# Minibinder design against 4-deoxy-L-threo-5-hexosulose-uronate ketol-isomerase

The starting design is a helical minibinder of 76 residues, set against 4-deoxy-L-threo-5-hexosulose-uronate ketol-isomerase. All structures and outcomes here are computed, and none has been tested experimentally.

Target sequence: MESRYATGINEYKSMNTAQLRDAFLIDQLFKEDEVHLQYCETDRTIVGSAVPTSTELALEAGSALAAEYFCERRELGILNLGASGTVQVDGETYTLDTLDCLYVGRGSRDIRFISASADQPAQFYLASYPAHTSYPTTLTKRSAANPIQLGDTHNANKRTIYQYIHEGGVQSCQLVMGITALEDGSVWNTMPAHTHERRTEVYLYFNVDEDATVFHFMGTGDETRHITVHDKQAVISPAWSIHSGSGTRNYSFAWCMGGENQDFSDMQGIPIQALK

Starting design: MSVKDFSPEFQELAFSLFDEFFYYYGYGDEEELFYRFDEFAEEYSEEEADFSEEQLELLSYLFRENFKYLMWLYFI

Predicted complex (target, then binder):
């Protein structure tokens, strides 16, 4: 598991494209027969992926985590972006079809990933934060994630939001997790632009066509930067950064947040006209 | 006033107005947002819809009652 130190609010302003990508882009995800984990110092975020084919994969803590097992002190969200698979948690089996989500509580010891078919594997996205207590491991099927349709063609932001782990649903210590799917013809995510002073957020972009690109906007509202992303790439947004984007075509993204709270009293919205 | 007293079509319109409002004017603190939404709804009424006083009161009520949920939706 590679570790990435936090980049400061003044530091990013002097970074070039390669430096910004090195600091904020996570792009080694979804390799077959690999559990890949990226540790980010910012709010002790871990994001990763597991793509089992013909054999199961086990979630290991590794030496860098200084823990006996991965969820010893952490909670975990698992979102399946691929074909059907299963997650085994301490001998219990959970079937995740496409866009099903499993919350795994702190203290869960043996976690394994299995695809239903080697030719069409599951593609598990992983998000994890520290946890002060244990909540029950809970599966949310896509059909139970009550879609919320927002936006319009005028603003090019027609979208459906699916909520999996959130204060009004599956309980967690820090982890909030869901997806947003843009309709064909819509390209903008996350307006108004805003920051979360008490939380870090990670966007994982998916359903990005091979010949399309998303421009992910970051930085403070008056010192914006961008990172271009392709399918199955993620961007970490520190508490001081906006997190918005526009694609050359429609796309989807998974969002996860962790930090001090799950309410929204720490939000700072930025007027569109004030973005620089 | 009860949101159950108005049609599903009006409630759909209300949430469409919330989405448009947050896109352009989703900044400032809670009291600023409440005040600014009420102004936005009045301007929309004058230009597009000719809402009754009762309908404007309902829009203001729905915005406040759903405010925590709306903040969640727009400030992910």

The binder meets the target in two regions. On helix 1, D19 forms a salt bridge with the target's R159, while Y23, Y24 and the loop residue Y27 lie along a surface that includes the target's N155, M191, P271 and I272. Helix 3 and the short tail after it present a hydrophobic run, M71 to I76, to target residues including L150, H194, W255, F264 and M267.

Each design is made from, and compared with, the template: the best design up to that point.

## 1. G26->D

The binder's G26, in the loop after helix 1, only grazes the target's P192, G269 and I270. The substitution is predicted to diminish binding, so the starting design remains the template.

The aspartate rests against the target's P271, but the binder's Y23 loses contact with target residues N157 and M191. Glycine allows backbone angles that other residues disfavor, so the loop may need its flexibility.

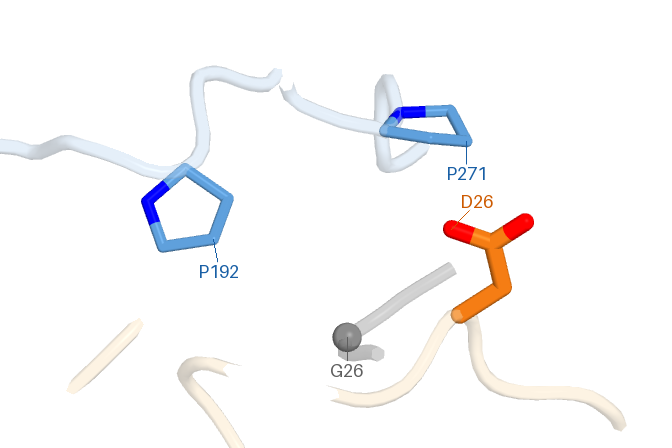
G26->D near the target's P192 and P271, with the old side chain in gray, the new one in orange and target residues in blue. These views use one predicted model apiece and draw its polar contacts as dashes; the description keeps to bonds found in a majority of the models.

## 2. Y23->F

Y23 on binder helix 1 lies against the target's N155, N157, M191 and I272. Removing its hydroxyl is predicted to boost binding, and this design becomes the template.

Phenylalanine keeps those contacts and also reaches the target's W188, while the binder's D19 gains a hydrogen bond to the target's N157. The tyrosine had no hydrogen bond to the target, so a plain ring probably fills the site without the cost of shielding a polar group from water.

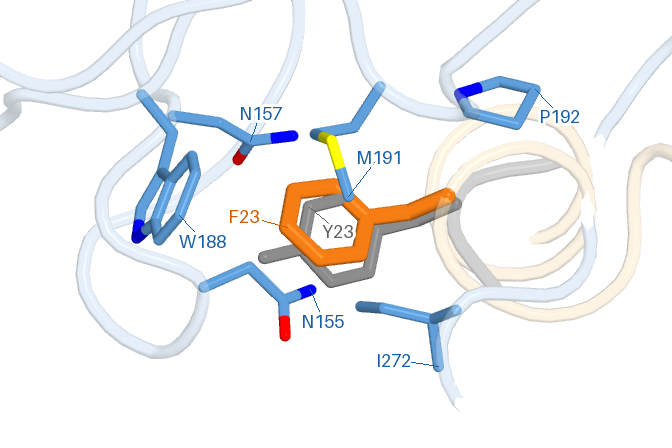
Y23->F among the target's N155, N157, W188, M191, P192 and I272.

## 3. E20->K/Y74->F

The binder's E20 sits close to another negative charge, the target's D152. Y74, on helix 3, brushes the target's L150, R159, M191, P192 and H194. Together the substitutions are predicted to boost binding, and both join F23 in the template.

K20 forms a salt bridge with D152, and F74 settles against L150. Relief of charge repulsion and a better nonpolar fit are both plausible reasons, but this design cannot separate them.

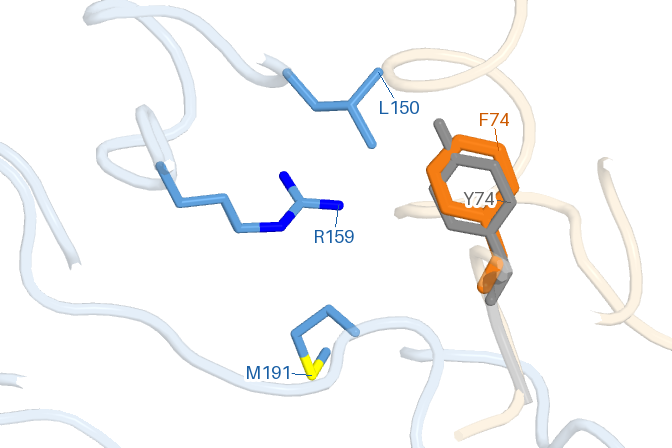
Y74->F beside the target's L150, R159 and M191.

## 4. Y27->D/W72->F

The binder's Y27 covers the target's G269 and P271, and W72 on helix 3 nestles among the target's Q163, H166, V176 and F264. The pair is predicted to diminish binding sharply and is dropped.

F72 retains the tryptophan's partners and adds the target's W255, whereas D27 hardly reaches its neighbors. Losing the ring over the proline is a likely cost, though the smaller ring at position 72 may also contribute.

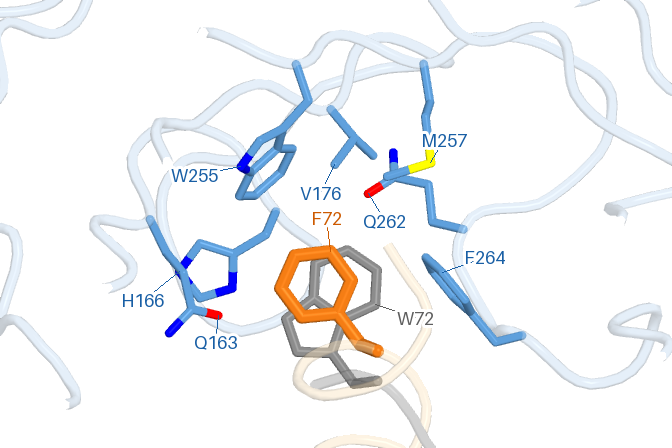
W72->F with the target's Q163, H166, V176, W255 and F264.

## 5. F22->E

F22 on binder helix 1 has only marginal contact with the target's M191 and P192. Glutamate here is predicted to diminish binding greatly, and the template stands.

E22 forms a salt bridge with the target's R159, but the binder's D19 loses its own bridge to that arginine and its hydrogen bond to the target's N157. The new acid appears to displace an existing interaction, and it puts a charge where a ring may have supported the binder's fold.

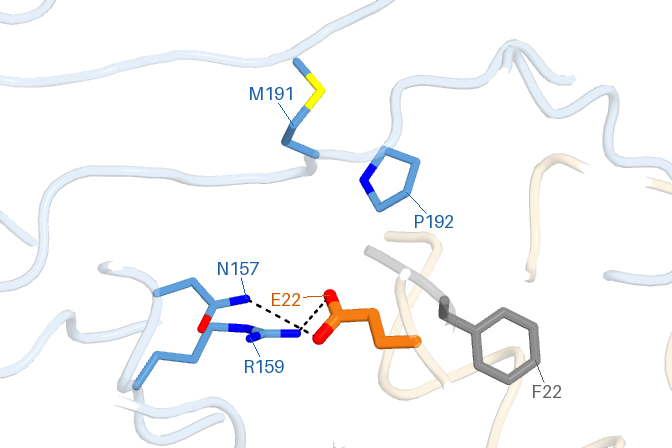
F22->E near the target's N157, R159, M191 and P192.

## 6. M71->P

In the template, M71 on helix 3 leans on the target's F264. The proline design is not kept, as it is predicted to diminish binding severely.

P71 still touches F264. Proline lacks the backbone NH that a helix needs, however, so it probably distorts the segment that positions binder residues 72 to 76.

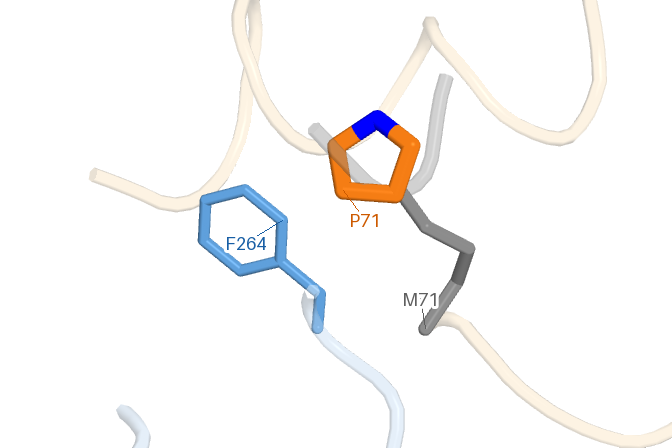
M71->P next to the target's F264.

## 7. I76->E

The binder's last residue, I76, rests its side chain on the target's W255 and M257 and hydrogen bonds through its backbone to the target's H194 and H243. The substitution is predicted to diminish binding by a wide margin and is discarded.

Glutamate keeps the W255 contact but loses M257 and the histidine hydrogen bonds. A charged side chain probably fits this hydrophobic spot poorly and pulls the terminal backbone out of place.

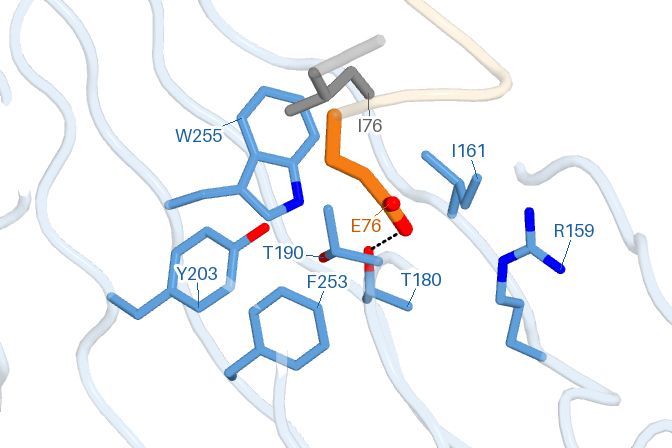
I76->E with surrounding target residues, including R159, I161, Y203 and W255.

## 8. Y24->Q

Y24 on binder helix 1 hydrogen bonds to the target's N155 and lies against both that residue and I272. With glutamine, the design is predicted to diminish binding, and the template keeps tyrosine.

Q24 only skims the target's I272 and Q273. Although glutamine can form hydrogen bonds, it seems to lack the reach and flat surface needed to engage N155 and I272 together.

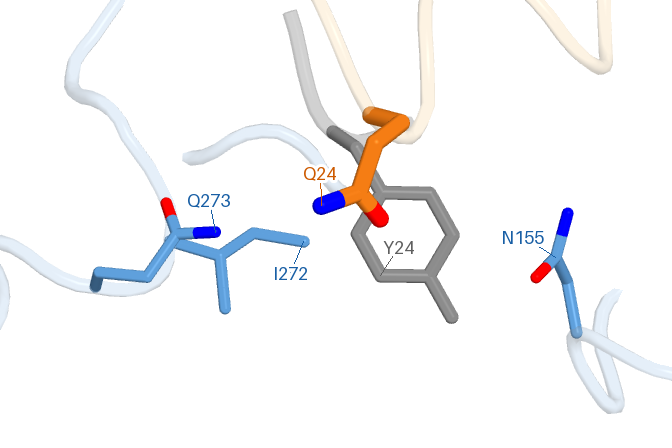
Y24->Q near the target's N155, I272 and Q273.

## 9. M71->I/L73->V

On binder helix 3, M71 contacts the target's F264 and L73 contacts its L150. These conservative substitutions are predicted to diminish binding strongly, and neither is retained.

Both new residues keep the same partners, so the local contacts do not explain the result. Isoleucine and valine branch at the beta carbon and favor helices less than the residues they replace, which may unsettle the end of helix 3. Either could be responsible.

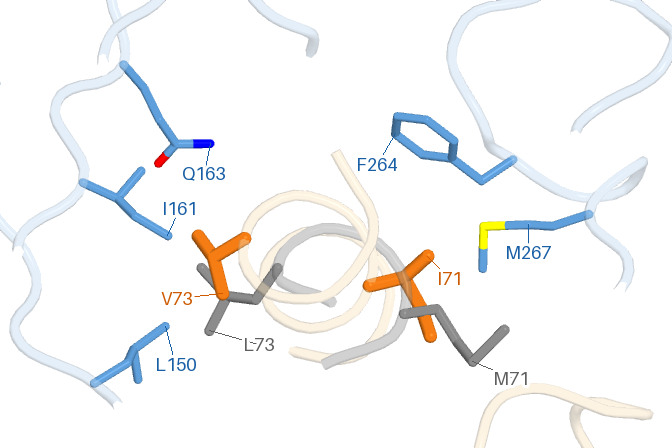
L73->V and M71->I with the target's L150, I161, Q163, F264 and M267.

## 10. F22->Y/F74->Y

The binder's F22 sits at the fringe of the target's M191 and P192, and F74 rests on the target's L150. Adding a hydroxyl to each ring is predicted to diminish binding, so both stay phenylalanine.

The contacts are essentially unchanged and offer no explanation. Neither hydroxyl finds a hydrogen bond on the target, so one or both may pay a desolvation cost. This fits a preference for F74 in design 3 without proving it.

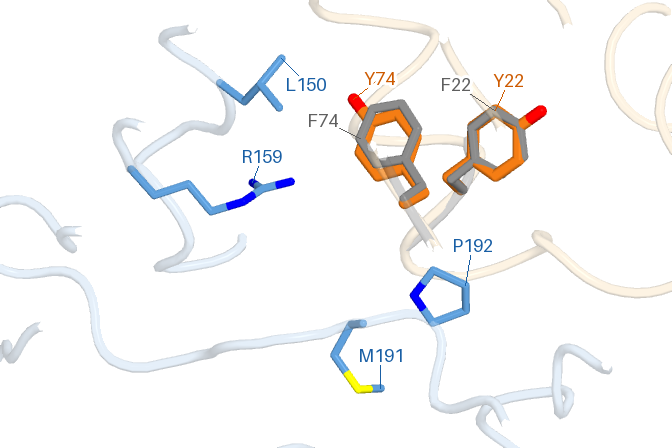
F74->Y and F22->Y beside the target's L150, R159, M191 and P192.

## 11. Y69->D/F75->H

Y69 on binder helix 3 lightly touches the target's I148. F75, in the tail, fits against the target's P192, H194 and M267, with a backbone hydrogen bond to H194. The combination is predicted to diminish binding substantially and is set aside.

D69 makes no lasting contact with the target, and H75 holds on to M267 alone. A smaller, more polar ring probably fills this site poorly, although the aspartate may share the blame.

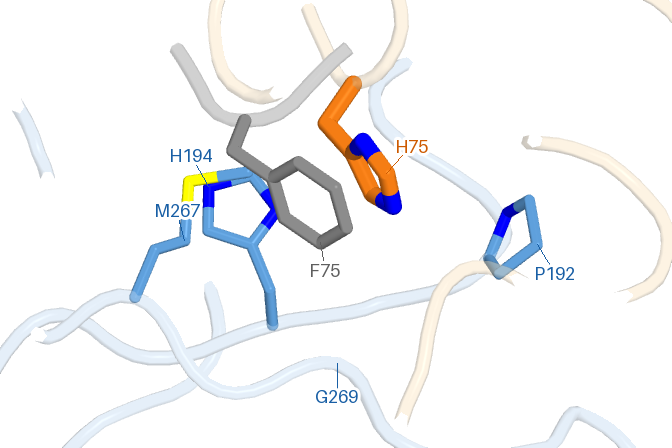
F75->H among the target's P192, H194, M267 and G269.

## 12. K20->Q

The binder's K20 forms a salt bridge with the target's D152. Glutamine is predicted to leave binding about the same, and the template keeps lysine.

Q20 makes only glancing contact with the target's D152 and N155, so the salt bridge appears dispensable. If position 20 helped in design 3, removing the negative charge probably mattered more than adding a positive one.

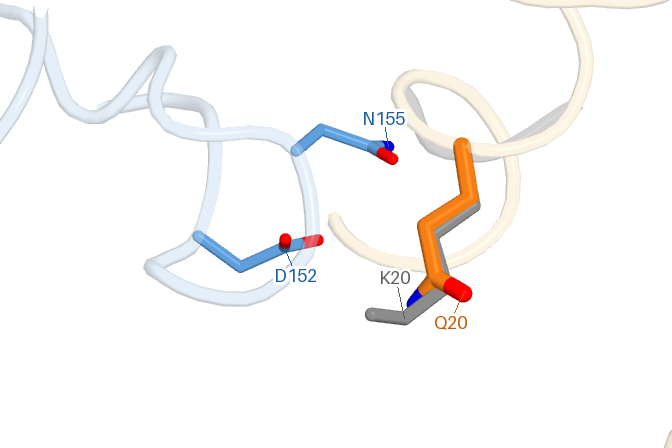
K20->Q near the target's D152 and N155.

## 13. Y69->L/F75->R

The binder's Y69 is at the edge of the target's I148, and F75 is seated against the target's P192, H194 and M267. This pair is predicted to diminish binding heavily and is not carried forward.

L69 makes firmer contact with I148. R75 keeps M267 and gains hydrogen bonds to the target's H196 and the backbone of its F264, but gives up P192 and H194. As in design 11, polar chemistry seems a poor substitute for the phenyl ring, though both designs also change position 69.

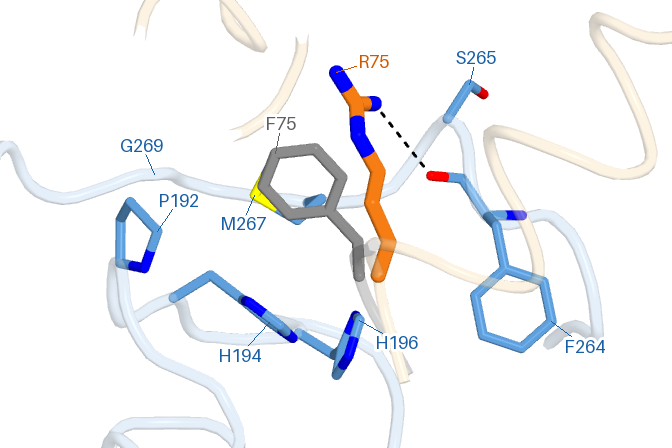
F75->R with the target's P192, H194, H196, F264 and M267.

## 14. K68->A/F74->T

On binder helix 3, K68 lies along the target's F264, and F74 covers the target's L150. Shortening both side chains is predicted to diminish binding markedly, leaving the template as it is.

A68 still contacts F264 and adds the target's S265, while T74 loses L150 and merely brushes the target's R159. The missing ring is the more visible loss, but its effect is not isolated from that of A68.

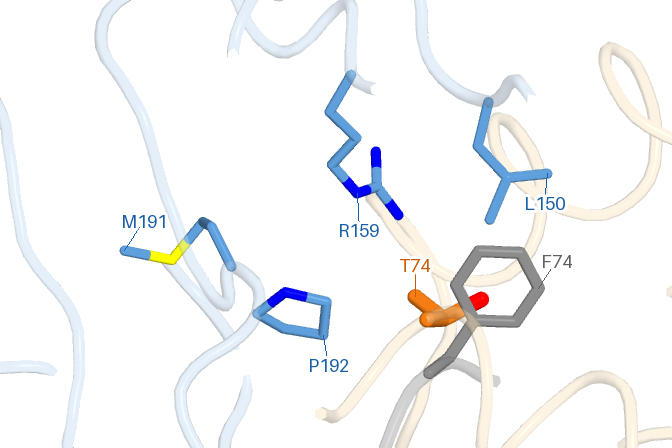
F74->T near the target's L150, R159, M191 and P192.

## 15. D19->M

D19 on binder helix 1 forms a salt bridge with the target's R159 and a hydrogen bond with its N157, despite lying near the target's acidic D152. Methionine is predicted to diminish binding drastically and is rejected.

The binder can no longer be placed reliably on the target, so no new contacts can be described. Methionine cannot reproduce the carboxylate's interactions, which suggests that they help fix the binder's position.

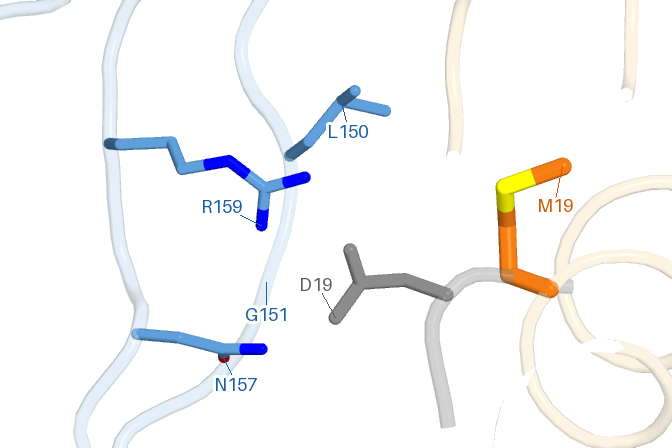
D19->M with the target's L150, G151, N157 and R159.

## 16. Y27->D/E65->K

The binder's Y27 lies over the target's G269 and P271, while E65 on helix 3 has no persistent target contact. The substitutions are predicted to diminish binding considerably, and neither is adopted.

D27 only grazes those target residues, and K65 also stays clear of the target. Y27->D is shared with design 4, and in both the binder's Y24 loses its hydrogen bond to the target's N155. This points toward the loss of Y27, although that substitution is never tested alone.

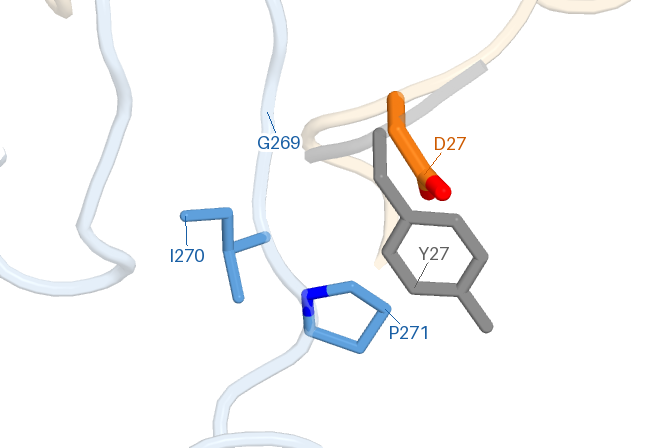
Y27->D beside the target's G269, I270 and P271.

## The best design and what the target favors

The best design overall is design 3, which carries E20->K/Y23->F/Y74->F. Its interface is modelled with confidence, and it is predicted to bind better than the starting design.

Final design: MSVKDFSPEFQELAFSLFDKFFFYYGYGDEEELFYRFDEFAEEYSEEEADFSEEQLELLSYLFRENFKYLMWLFFI

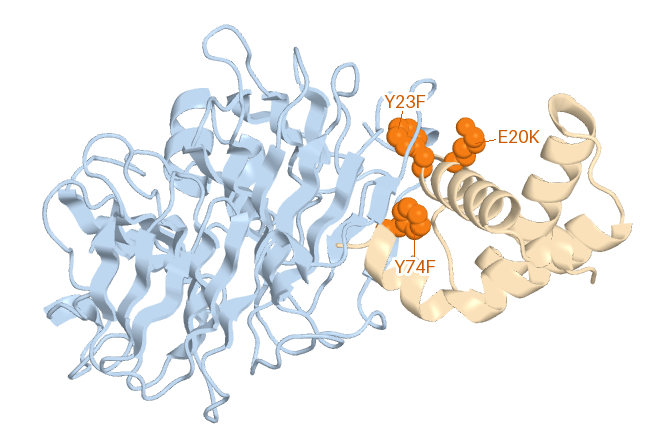
The whole final complex, with the target in pale blue, the binder in pale orange and side chains that differ from the start as orange spheres.

On binder helix 1, the predictions favor aspartate at 19, facing the target's R159 and N157, phenylalanine at 23 and tyrosine at 24. Lysine and glutamine do about equally well at 20, opposite the target's D152. The following loop does best with glycine at 26 and probably needs the ring of Y27 over the target's P271.

At the binder's C-terminal end, the predictions favor an intact helix and large hydrophobic side chains: M71 and W72 by the target's F264, L73 and F74 on its L150, F75 against its P192, H194 and M267, and I76 on its W255 and M257. Much of this evidence comes from paired substitutions, so the cluster is better supported than most of its individual members.

The predictions argue against acids at binder positions 22, 26 and 76, proline at 71, and, less certainly, beta-branched residues at 71 and 73 or polar replacements for F74 and F75. They also suggest that a new salt bridge or hydrogen bond is a poor trade when it displaces an established contact.